Substitutions in a minibinder against a Bacillota transcriptional repressor

The target is a transcriptional repressor from a Bacillota bacterium.

Target sequence: MRKGVALKHAAMTDDAIEKILDKEDKALDAGELAERIPERPDLSTVYRALKRLEMSGRVNSVTFFRAKKHYYSGKKNGHFLVCQDCHEIITFTRCPSSVLEKELKEAFSYMILSHKLLFRGLCPTCARARAKRERQKT

Starting binder: MTLEIEYKLRLINLKDKKGKPLEVIVELRITGDKIPWVRVEHSKDVDPEVVELIVREVKKFALEIYKEFNN

Predicted structure:
């Protein structure tokens, strides 16, 4: 049995996924990750890696509006915009939690354990495309 | 244009010795500079004043984000 080789390849896949997601400013599904990994692992290998990474907190996942599960770096908070036209899931850093955290603790003695923030609307590109289409109909 | 927001918090009341996690979920829609629809779900034991604070701050934040995305 080549267990030692399989464990080394699993660790390489895990590290590759985490590296990709750390650099991305959007959440990716398993197929998108498989395409970006240099070793070109099959999809089942990617799913197994994502399961390990999620259980260890190195990767987080999110599912919106019955869409496919998407993944993002465990180092990032869950702040997303889902574009209604192109369906891309974009991450961003701003959130209300920093203001809330201070006020909740100081005034009420509450502490935030975790949060998720989802926006659903149009990304700038799709918003411009819709506006252009609306003008051309007049 | 309409922007939909879901903000989900897990939190604990430090004065509650049991320390069990509580949830607050705020859903809202923004059209222009108005918020015509708000839905709030929360754990039974969350103080009403805490819920009100969370909703107020999420509304403020959502309007700020709407402006950034729509100029």
């Amino acid at each position: 049995m080549r267990k030692g080789v399989a464990l080394k390849h699993a660790a390489m896949t895990d590290d590759a996924i985490e590296k990709i997601l750390d650099k991305e400013d959007k959440a990716l599904d398993a197929g998108e990750l498989a395409e970006r990994i240099p070793e070109r692992p099959d999809l089942s290998t990617v799913y197994r890696a994502l399961k390990r990474l999620e259980m260890s907190g190195r990767v987080n996942s999110v599912t919106f509006f019955r869409a496919k599960k998407h993944y993002y770096s465990g180092k990032k908070n869950g702040h997303f915009l889902v574009c209604q036209d192109c369906h891309e899931i974009i991450t961003f850093t701003r959130c209300p939690s920093s203001v809330l955290e201070k006020e909740l603790k100081e005034a009420f003695s509450y502490m935030i354990l975790s949060h998720k923030l989802l926006f659903r609307g149009l990304c700038p590109t799709c918003a411009r495309a819709r506006a252009k289409r609306e003008r051309q109909k007049t | 244009m309409t922007l939909e927001i879901e903000y989900k918090l897990r939190l604990i009341n430090l004065k509650d010795k049991k320390g069990k996690p509580l949830e607050v979920i705020v859903e809202l829609r923004i059209t222009g500079d108005k918020i015509p629809w708000v839905r709030v779900e929360h754990s039974k034991d969350v103080d009403p004043e805490v819920v009100e604070l969370i909703v107020r701050e999420v509304k403020k934040f959502a309007l700020e984000i709407y402006k950034e995305f729509n100029n």

Every structure and every effect on binding described here is a computer prediction, not a measurement.

Round 1. Problem: The starting binder, our first working design, receives Glu6→Asp/Tyr7→Met/Ala62→Leu. Glu6 pairs backbones with target Leu118, Tyr7 lies among target Pro96, Leu100, His115 and Leu117 and hydrogen-bonds to Ser97, and Ala62 makes no steady contact. Is this bad news for predicted binding? Solution: Yes, it is. The binder's first strand slips two residues along the target's, bringing Asp6 to target Arg120 and Met7 to Phe119. Tyr7 may help hold the strands in register.

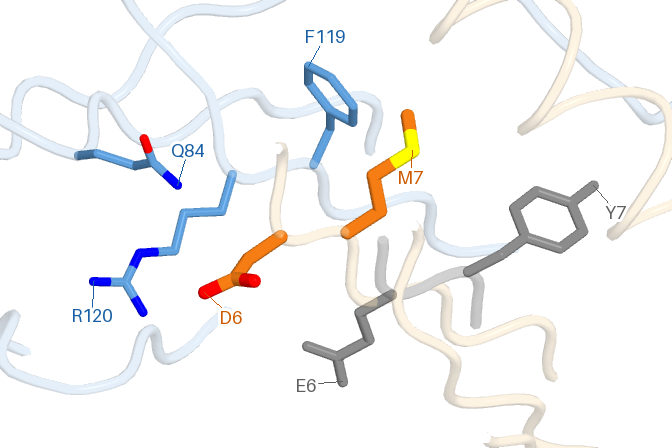
Tyr7→Met and Glu6→Asp near target Phe119 and Arg120, with the old binder overlaid on the new pose, old side chains gray, new ones orange and target residues blue. Dashes in these pictures mark polar contacts in a single prediction; some don't hold up in repeat predictions, and the text doesn't count them.

Round 2. Problem: Ile5 touches target Phe119, Lys8 pairs backbones with target Lys116, and Thr31 has no steady partner. How is Ile5→Leu/Lys8→Gln/Thr31→Gly predicted to bind compared with the working design? Solution: About as tightly, so it is not kept. Leu5 adds target Leu117, and Gln8 retains the backbone bond, which needs no particular side chain.

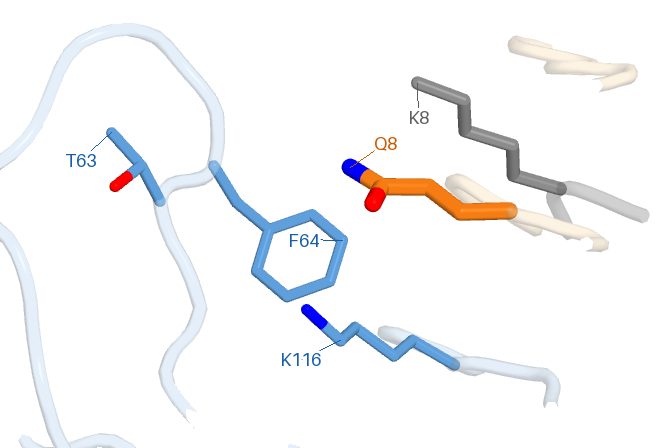
Lys8→Gln with target Thr63, Phe64 and Lys116.

Round 3. Problem: Asp45 grazes target Tyr110, Val50 meets target Leu104, Phe108 and Tyr110, and Leu53 meets target Leu100, Glu103, Leu104 and Phe108. With Asp45→His/Val50→Ile/Leu53→Trp, which way would predicted binding move? Solution: Probably nowhere, and the working design stands. His45 and Ile50 keep the same partners, while Trp53 touches only target Glu103. The contacts do not explain why this costs nothing.

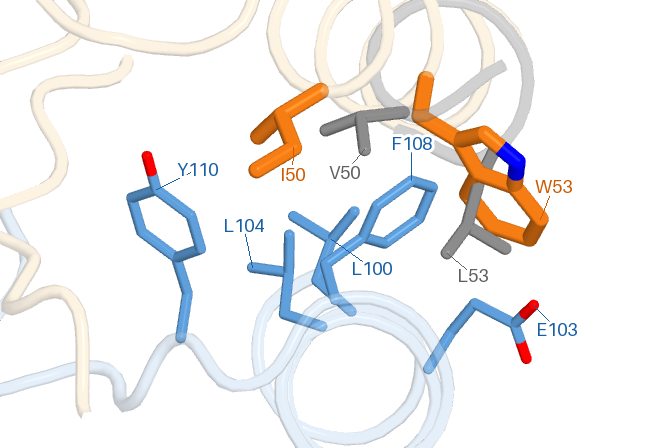
Leu53→Trp and Val50→Ile with target Glu103, Leu104, Phe108 and Tyr110.

Round 4. Problem: Lys15 touches target Ser109, Glu68 forms a salt bridge with target Arg94, and Phe69 rests on target Leu81. Is predicted binding better with Lys15→Met/Glu68→Asn/Phe69→Gln? Solution: No, about the same, so nothing carries forward. Met15 stays on target Ser109, Asn68 only brushes Arg94, and Gln69 hydrogen-bonds to the Leu122 backbone. The salt bridge seems dispensable, or the new bond offsets its loss.

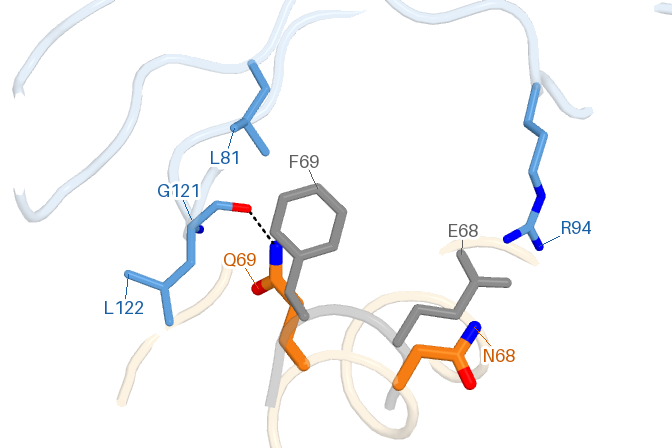
Phe69→Gln and Glu68→Asn with target Leu81, Arg94 and Leu122.

Round 5. Problem: Thr2 skims target Gln84, Arg120 and Gly121, Lys17 has no steady contact, and Glu57 touches target Leu100 near the like-charged Glu103. Is predicted binding preserved with Thr2→Ser/Lys17→Pro/Glu57→Arg? Solution: Preserved and improved, making this the working design. Arg57 keeps target Leu100 and forms a salt bridge with Glu103, while binder Glu6 gains one with target Arg120. Turning repulsion into attraction is a plausible cause, though Arg57 is not tested alone.

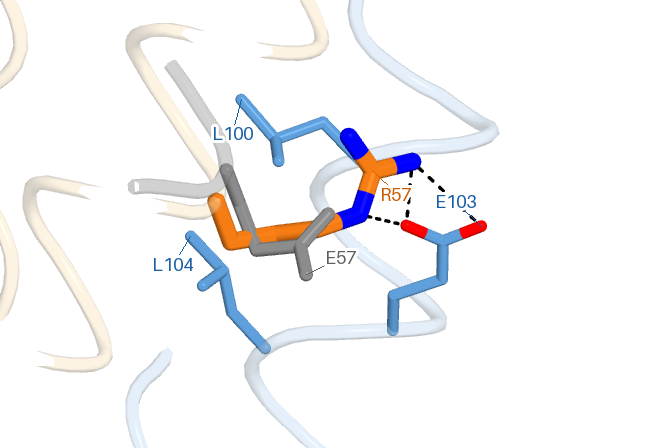
Glu57→Arg with target Leu100, Glu103 and Leu104.

Round 6. Problem: Lys8 pairs backbones with target Lys116, Arg10 does so with target Leu113 and Ser114, and Asn13 touches target Ser109 and Tyr110. Is Lys8→Ala/Arg10→Ala/Asn13→Gln bad news for predicted binding? Solution: Yes, and it is dropped. The binder docks differently, with Ala8 on target Phe119 and Gln13 taking over Arg10's backbone partners. Alanine favors strands less than the residues it replaces, which may loosen the pairing.

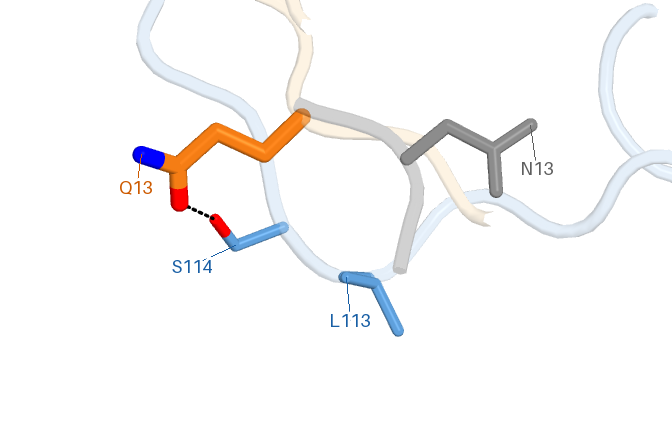
Asn13→Gln with target Leu113 and Ser114.

Round 7. Problem: Asn13 touches target Ser109 and Tyr110, Phe61 covers target Pro96, Ser97 and Leu100, and Phe69 meets target Leu81 and Phe119. How is Asn13→Trp/Phe61→Asn/Phe69→Val predicted to bind beside the working design? Solution: Far more weakly. Trp13 keeps only target Tyr110, Val69 only Phe119, and Asn61 hardly reaches Ser97 and Leu100. Removing a ring from that largely nonpolar patch is a likely contributor.

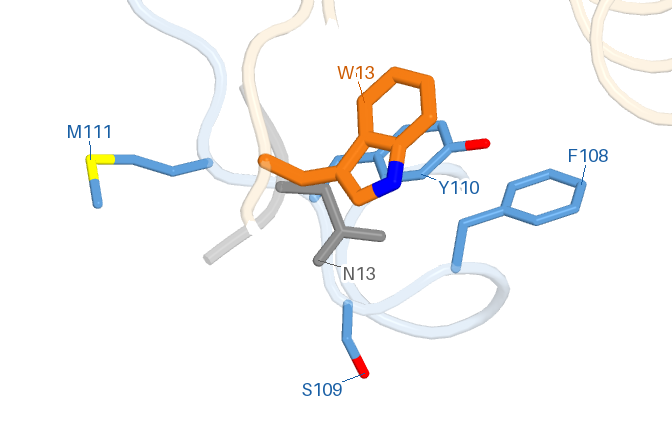
Asn13→Trp with target Phe108, Ser109, Tyr110 and Met111.

Round 8. Problem: Leu3 and Ile5 both touch target Phe119, while Ile12 pairs backbones with target Met111 and leans on Met111 and Leu113. If the working design acquires Leu3→Phe/Ile5→Met/Ile12→Val, where does predicted binding go? Solution: Upward, most likely, and this becomes the working design. Phe3 lies on target Gly121, Met5 spans Leu117 and Phe119, and Val12 keeps the backbone bond and Leu113. Glycine leaves room for a ring and methionine is flexible, so the fit may be closer, but no substitution is isolated.

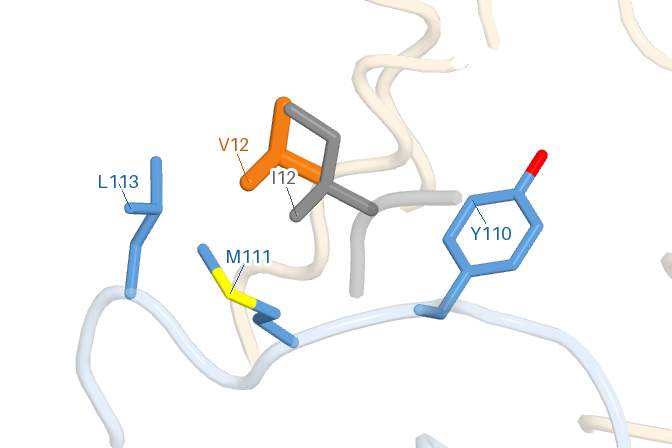
Ile12→Val with target Tyr110, Met111 and Leu113.

Round 9. Problem: Phe3 lies on target Gly121, Leu11 nestles among target Leu104, Tyr110 and Ile112, and Val46 grazes Tyr110. Is predicted binding better with Phe3→Glu/Leu11→Glu/Val46→Ile? Solution: No, far worse. In a different pose, Glu3 has no steady partner, Ile46 meets target Tyr110, and Glu11 forms a salt bridge with Lys116. Burying a charge in Leu11's hydrophobic pocket would be costly, which probably encourages the move.

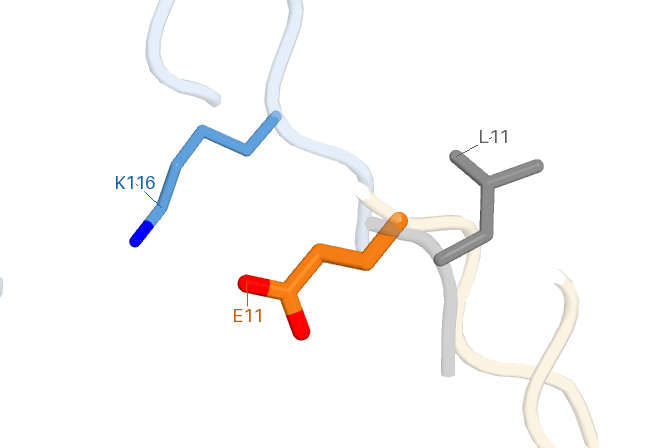
Leu11→Glu with target Lys116.

Round 10. Problem: Glu4 holds target Arg120 by backbone pairing and a salt bridge, Met5 spans target Leu117 and Phe119, and Arg10 pairs with target Leu113 and Ser114. Is predicted binding preserved with Glu4→Gln/Met5→Leu/Arg10→Met? Solution: No, it is reduced. The binder repositions, with Gln4 pairing with target Leu122, Leu5 on Phe119, and Met10 against Pro96, His115 and Leu117. The lost charges may have helped set the register.

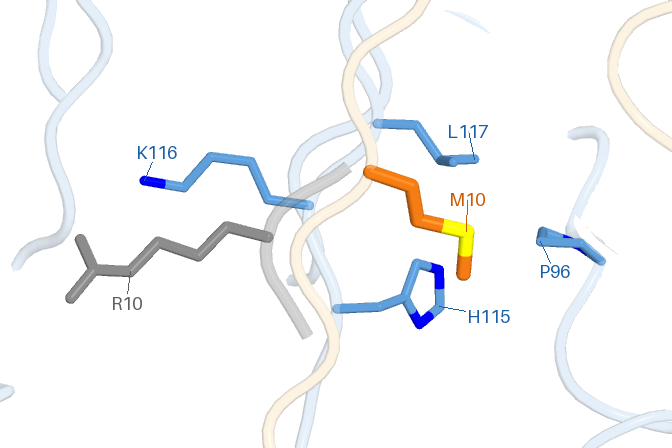
Arg10→Met with target Pro96, His115 and Leu117.

Round 11. Problem: Met5 spans target Leu117 and Phe119, Arg57 bridges to target Glu103, and Ile65 touches target Pro96 and Phe119. Is Met5→Val/Arg57→Met/Ile65→Tyr bad news for predicted binding? Solution: Yes. Tyr65 reaches further, to target Phe92, Arg94 and Leu117, but Val5 loses Leu117 and Met57 settles on Val99 and Leu100. The salt bridges from binder positions 57 and 4 disappear, which may outweigh the added packing.

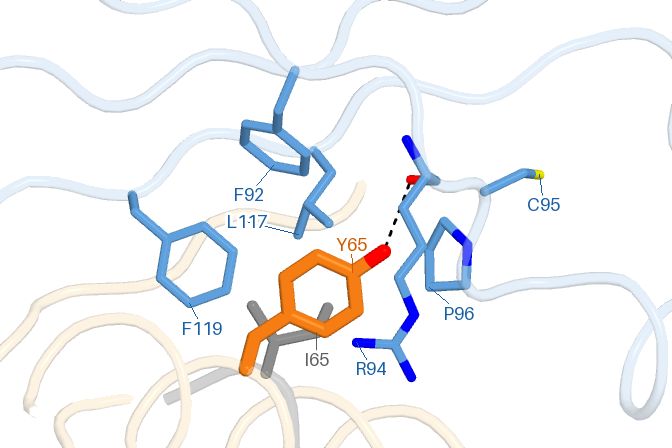
Ile65→Tyr with target Phe92, Arg94, Pro96, Leu117 and Phe119.

Round 12. Problem: Met1 touches target Gln84, Ile54 meets target Phe108 and Tyr110, and Phe69 rests on target Phe119. How is Met1→Trp/Ile54→Tyr/Phe69→Trp predicted to bind relative to the working design? Solution: Much more weakly. Trp1 moves to target Leu122, Tyr54 to Leu100, and Trp69 to Leu81, Ile90, Cys123 and Pro124. Binder Tyr7 loses its bond to target Ser97, suggesting that the bulky rings disturb the fit.

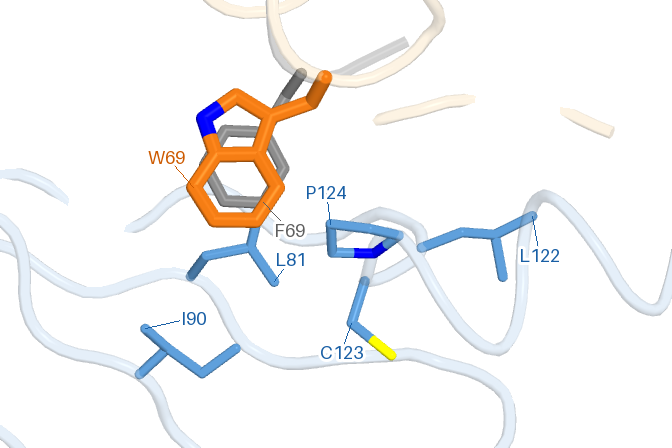
Phe69→Trp with target Leu81, Ile90, Cys123 and Pro124.

Round 13. Problem: Lys8 and Arg10 pair with the target's strand and also lean on its Lys116 and Leu113 respectively, while Leu53 touches target Phe108. Which way would Lys8→Gly/Arg10→Lys/Leu53→Met move predicted binding? Solution: Downward, most likely. The backbone bonds and the Phe108 contact survive, but Gly8 and Lys10 no longer lean on their partners. Glycine's flexibility may also destabilize the strand.

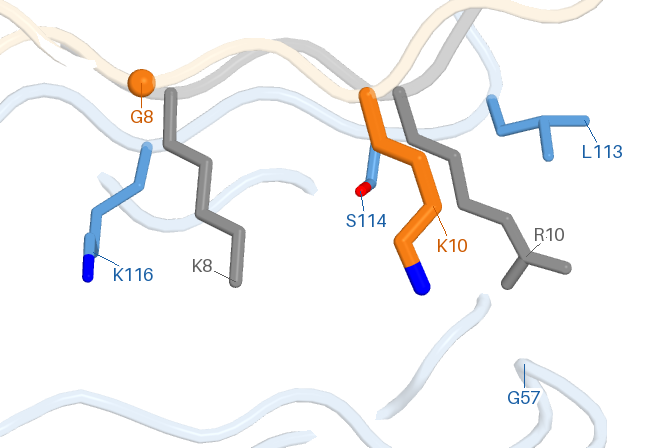
Arg10→Lys and Lys8→Gly with target Leu113, Ser114 and Lys116.

Round 14. Problem: Phe3 lies on target Gly121, Glu6 pairs with target Leu118 and forms salt bridges with Lys116 and Arg120, and Leu9 touches target Ile112 and His115. Is predicted binding better with Phe3→Tyr/Glu6→Val/Leu9→Tyr? Solution: No, worse. The pose shifts, with Tyr3 hydrogen-bonding to the backbone of target Leu122, Tyr9 adding Leu100, and Val6 meeting target Phe65. Valine keeps the backbone pairing but cannot form salt bridges, a likely cost.

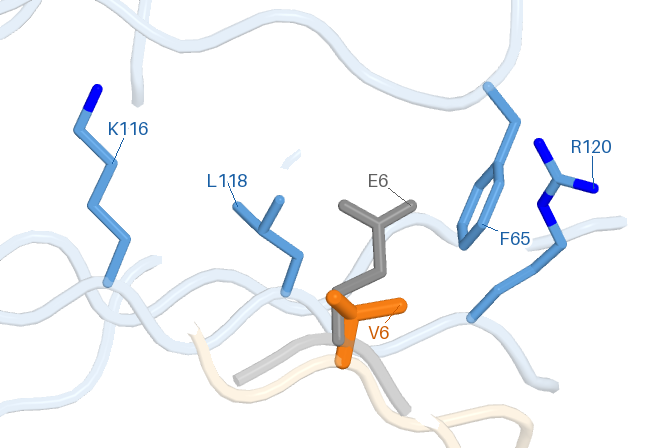
Glu6→Val with target Phe65, Lys116, Leu118 and Arg120.

Round 15. Problem: Glu4 bridges to target Arg120, Arg10 pairs with target Leu113 and Ser114, and Phe69 rests on target Phe119. Is predicted binding preserved with Glu4→Lys/Arg10→Met/Phe69→Glu? Solution: No, it is greatly reduced. Glu69 has no steady contact, and in a changed pose Lys4 pairs with target Leu122 while Met10 meets His115 and Leu117. This echoes round 10, perhaps aggravated by repulsion between Lys4 and target Arg120.

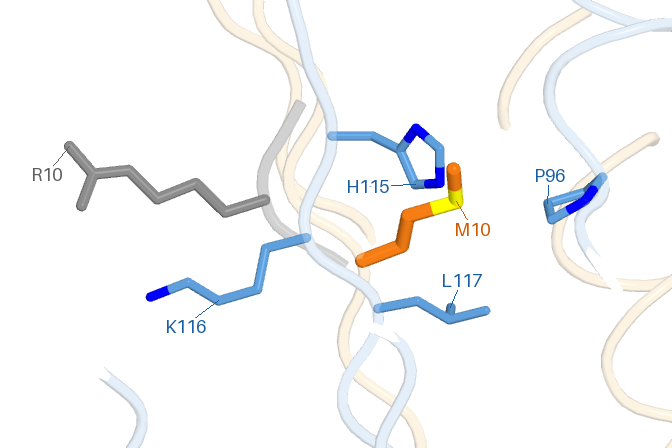
Arg10→Met with target Pro96, His115, Lys116 and Leu117.

Round 16. Problem: Glu6 bridges to target Lys116 and Arg120, Asn13 touches target Ser109 and Tyr110, and Phe61 covers target Pro96, Ser97 and Leu100. Is Glu6→Trp/Asn13→Tyr/Phe61→Met bad news for predicted binding? Solution: Yes, very bad. The binder cannot be placed reliably, so its new contacts are unknown. Losing Glu6's charge and Phe61's ring could both matter, though, as in round 7, position 13 also turns aromatic.

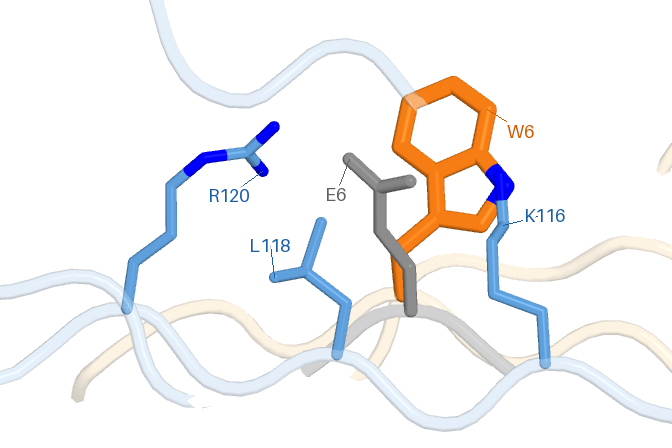
Glu6→Trp, overlaid on the working design's pose, with target Lys116, Leu118 and Arg120.

Round 17. Problem: Lys8 pairs with and leans on target Lys116, Leu11 sits among target Leu104, Tyr110 and Ile112, and Leu22 brushes Tyr110. How is Lys8→Asn/Leu11→Gln/Leu22→Met predicted to bind compared with the working design? Solution: More weakly. The pose shifts, Asn8 keeps just its backbone bond, Met22 meets target Tyr110, and Gln11 loses Leu104 and Ile112. As in round 9, a polar side chain seems ill suited to this pocket.

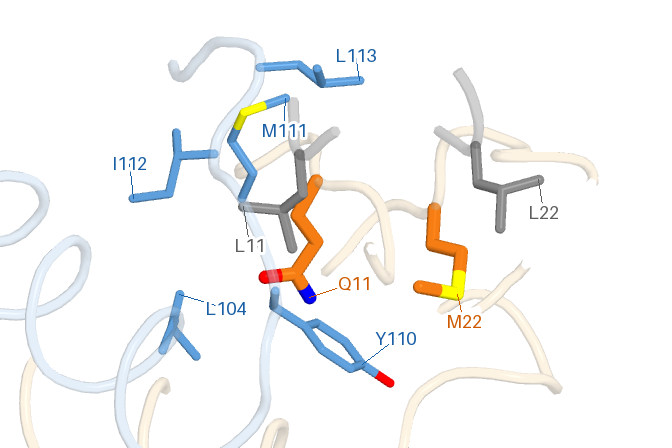
Leu11→Gln and Leu22→Met with target Leu104, Tyr110 and Ile112.

The best design overall comes from round 8. It carries Thr2→Ser/Leu3→Phe/Ile5→Met/Ile12→Val/Lys17→Pro/Glu57→Arg and is predicted to bind far better than the starting binder, with a confidently modelled interface.

Final binder: MSFEMEYKLRLVNLKDPKGKPLEVIVELRITGDKIPWVRVEHSKDVDPEVVELIVRRVKKFALEIYKEFNN

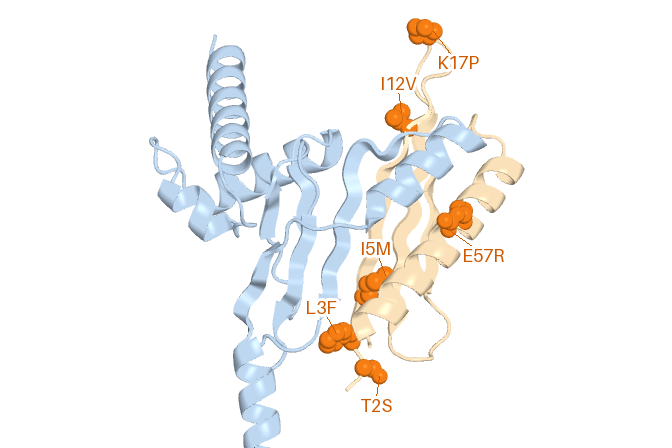
The final complex, with the target pale blue, the binder pale orange and side chains that differ from the start as orange spheres.

Since every round combines substitutions, preferences at single positions are inferences. The predictions favor a binder strand, residues 4 to 12, paired in register with target residues 111 to 120. They favor glutamates at binder positions 4 and 6 for target Arg120 and Lys116, a long polar side chain at 8, and arginine at 10. Binder Met5, Tyr7, Leu9 and Leu11 supply hydrophobic packing, with Phe3 over target Gly121.

On the binder's helix, they favor Arg57 opposite target Glu103, Phe61 over target Pro96 and Leu100, and aliphatic side chains at 54 and 65. They disfavor polar residues at 11, loss of charge at 4 or 6, glycine or alanine at 8, and added bulk that wins new contacts while disturbing existing ones.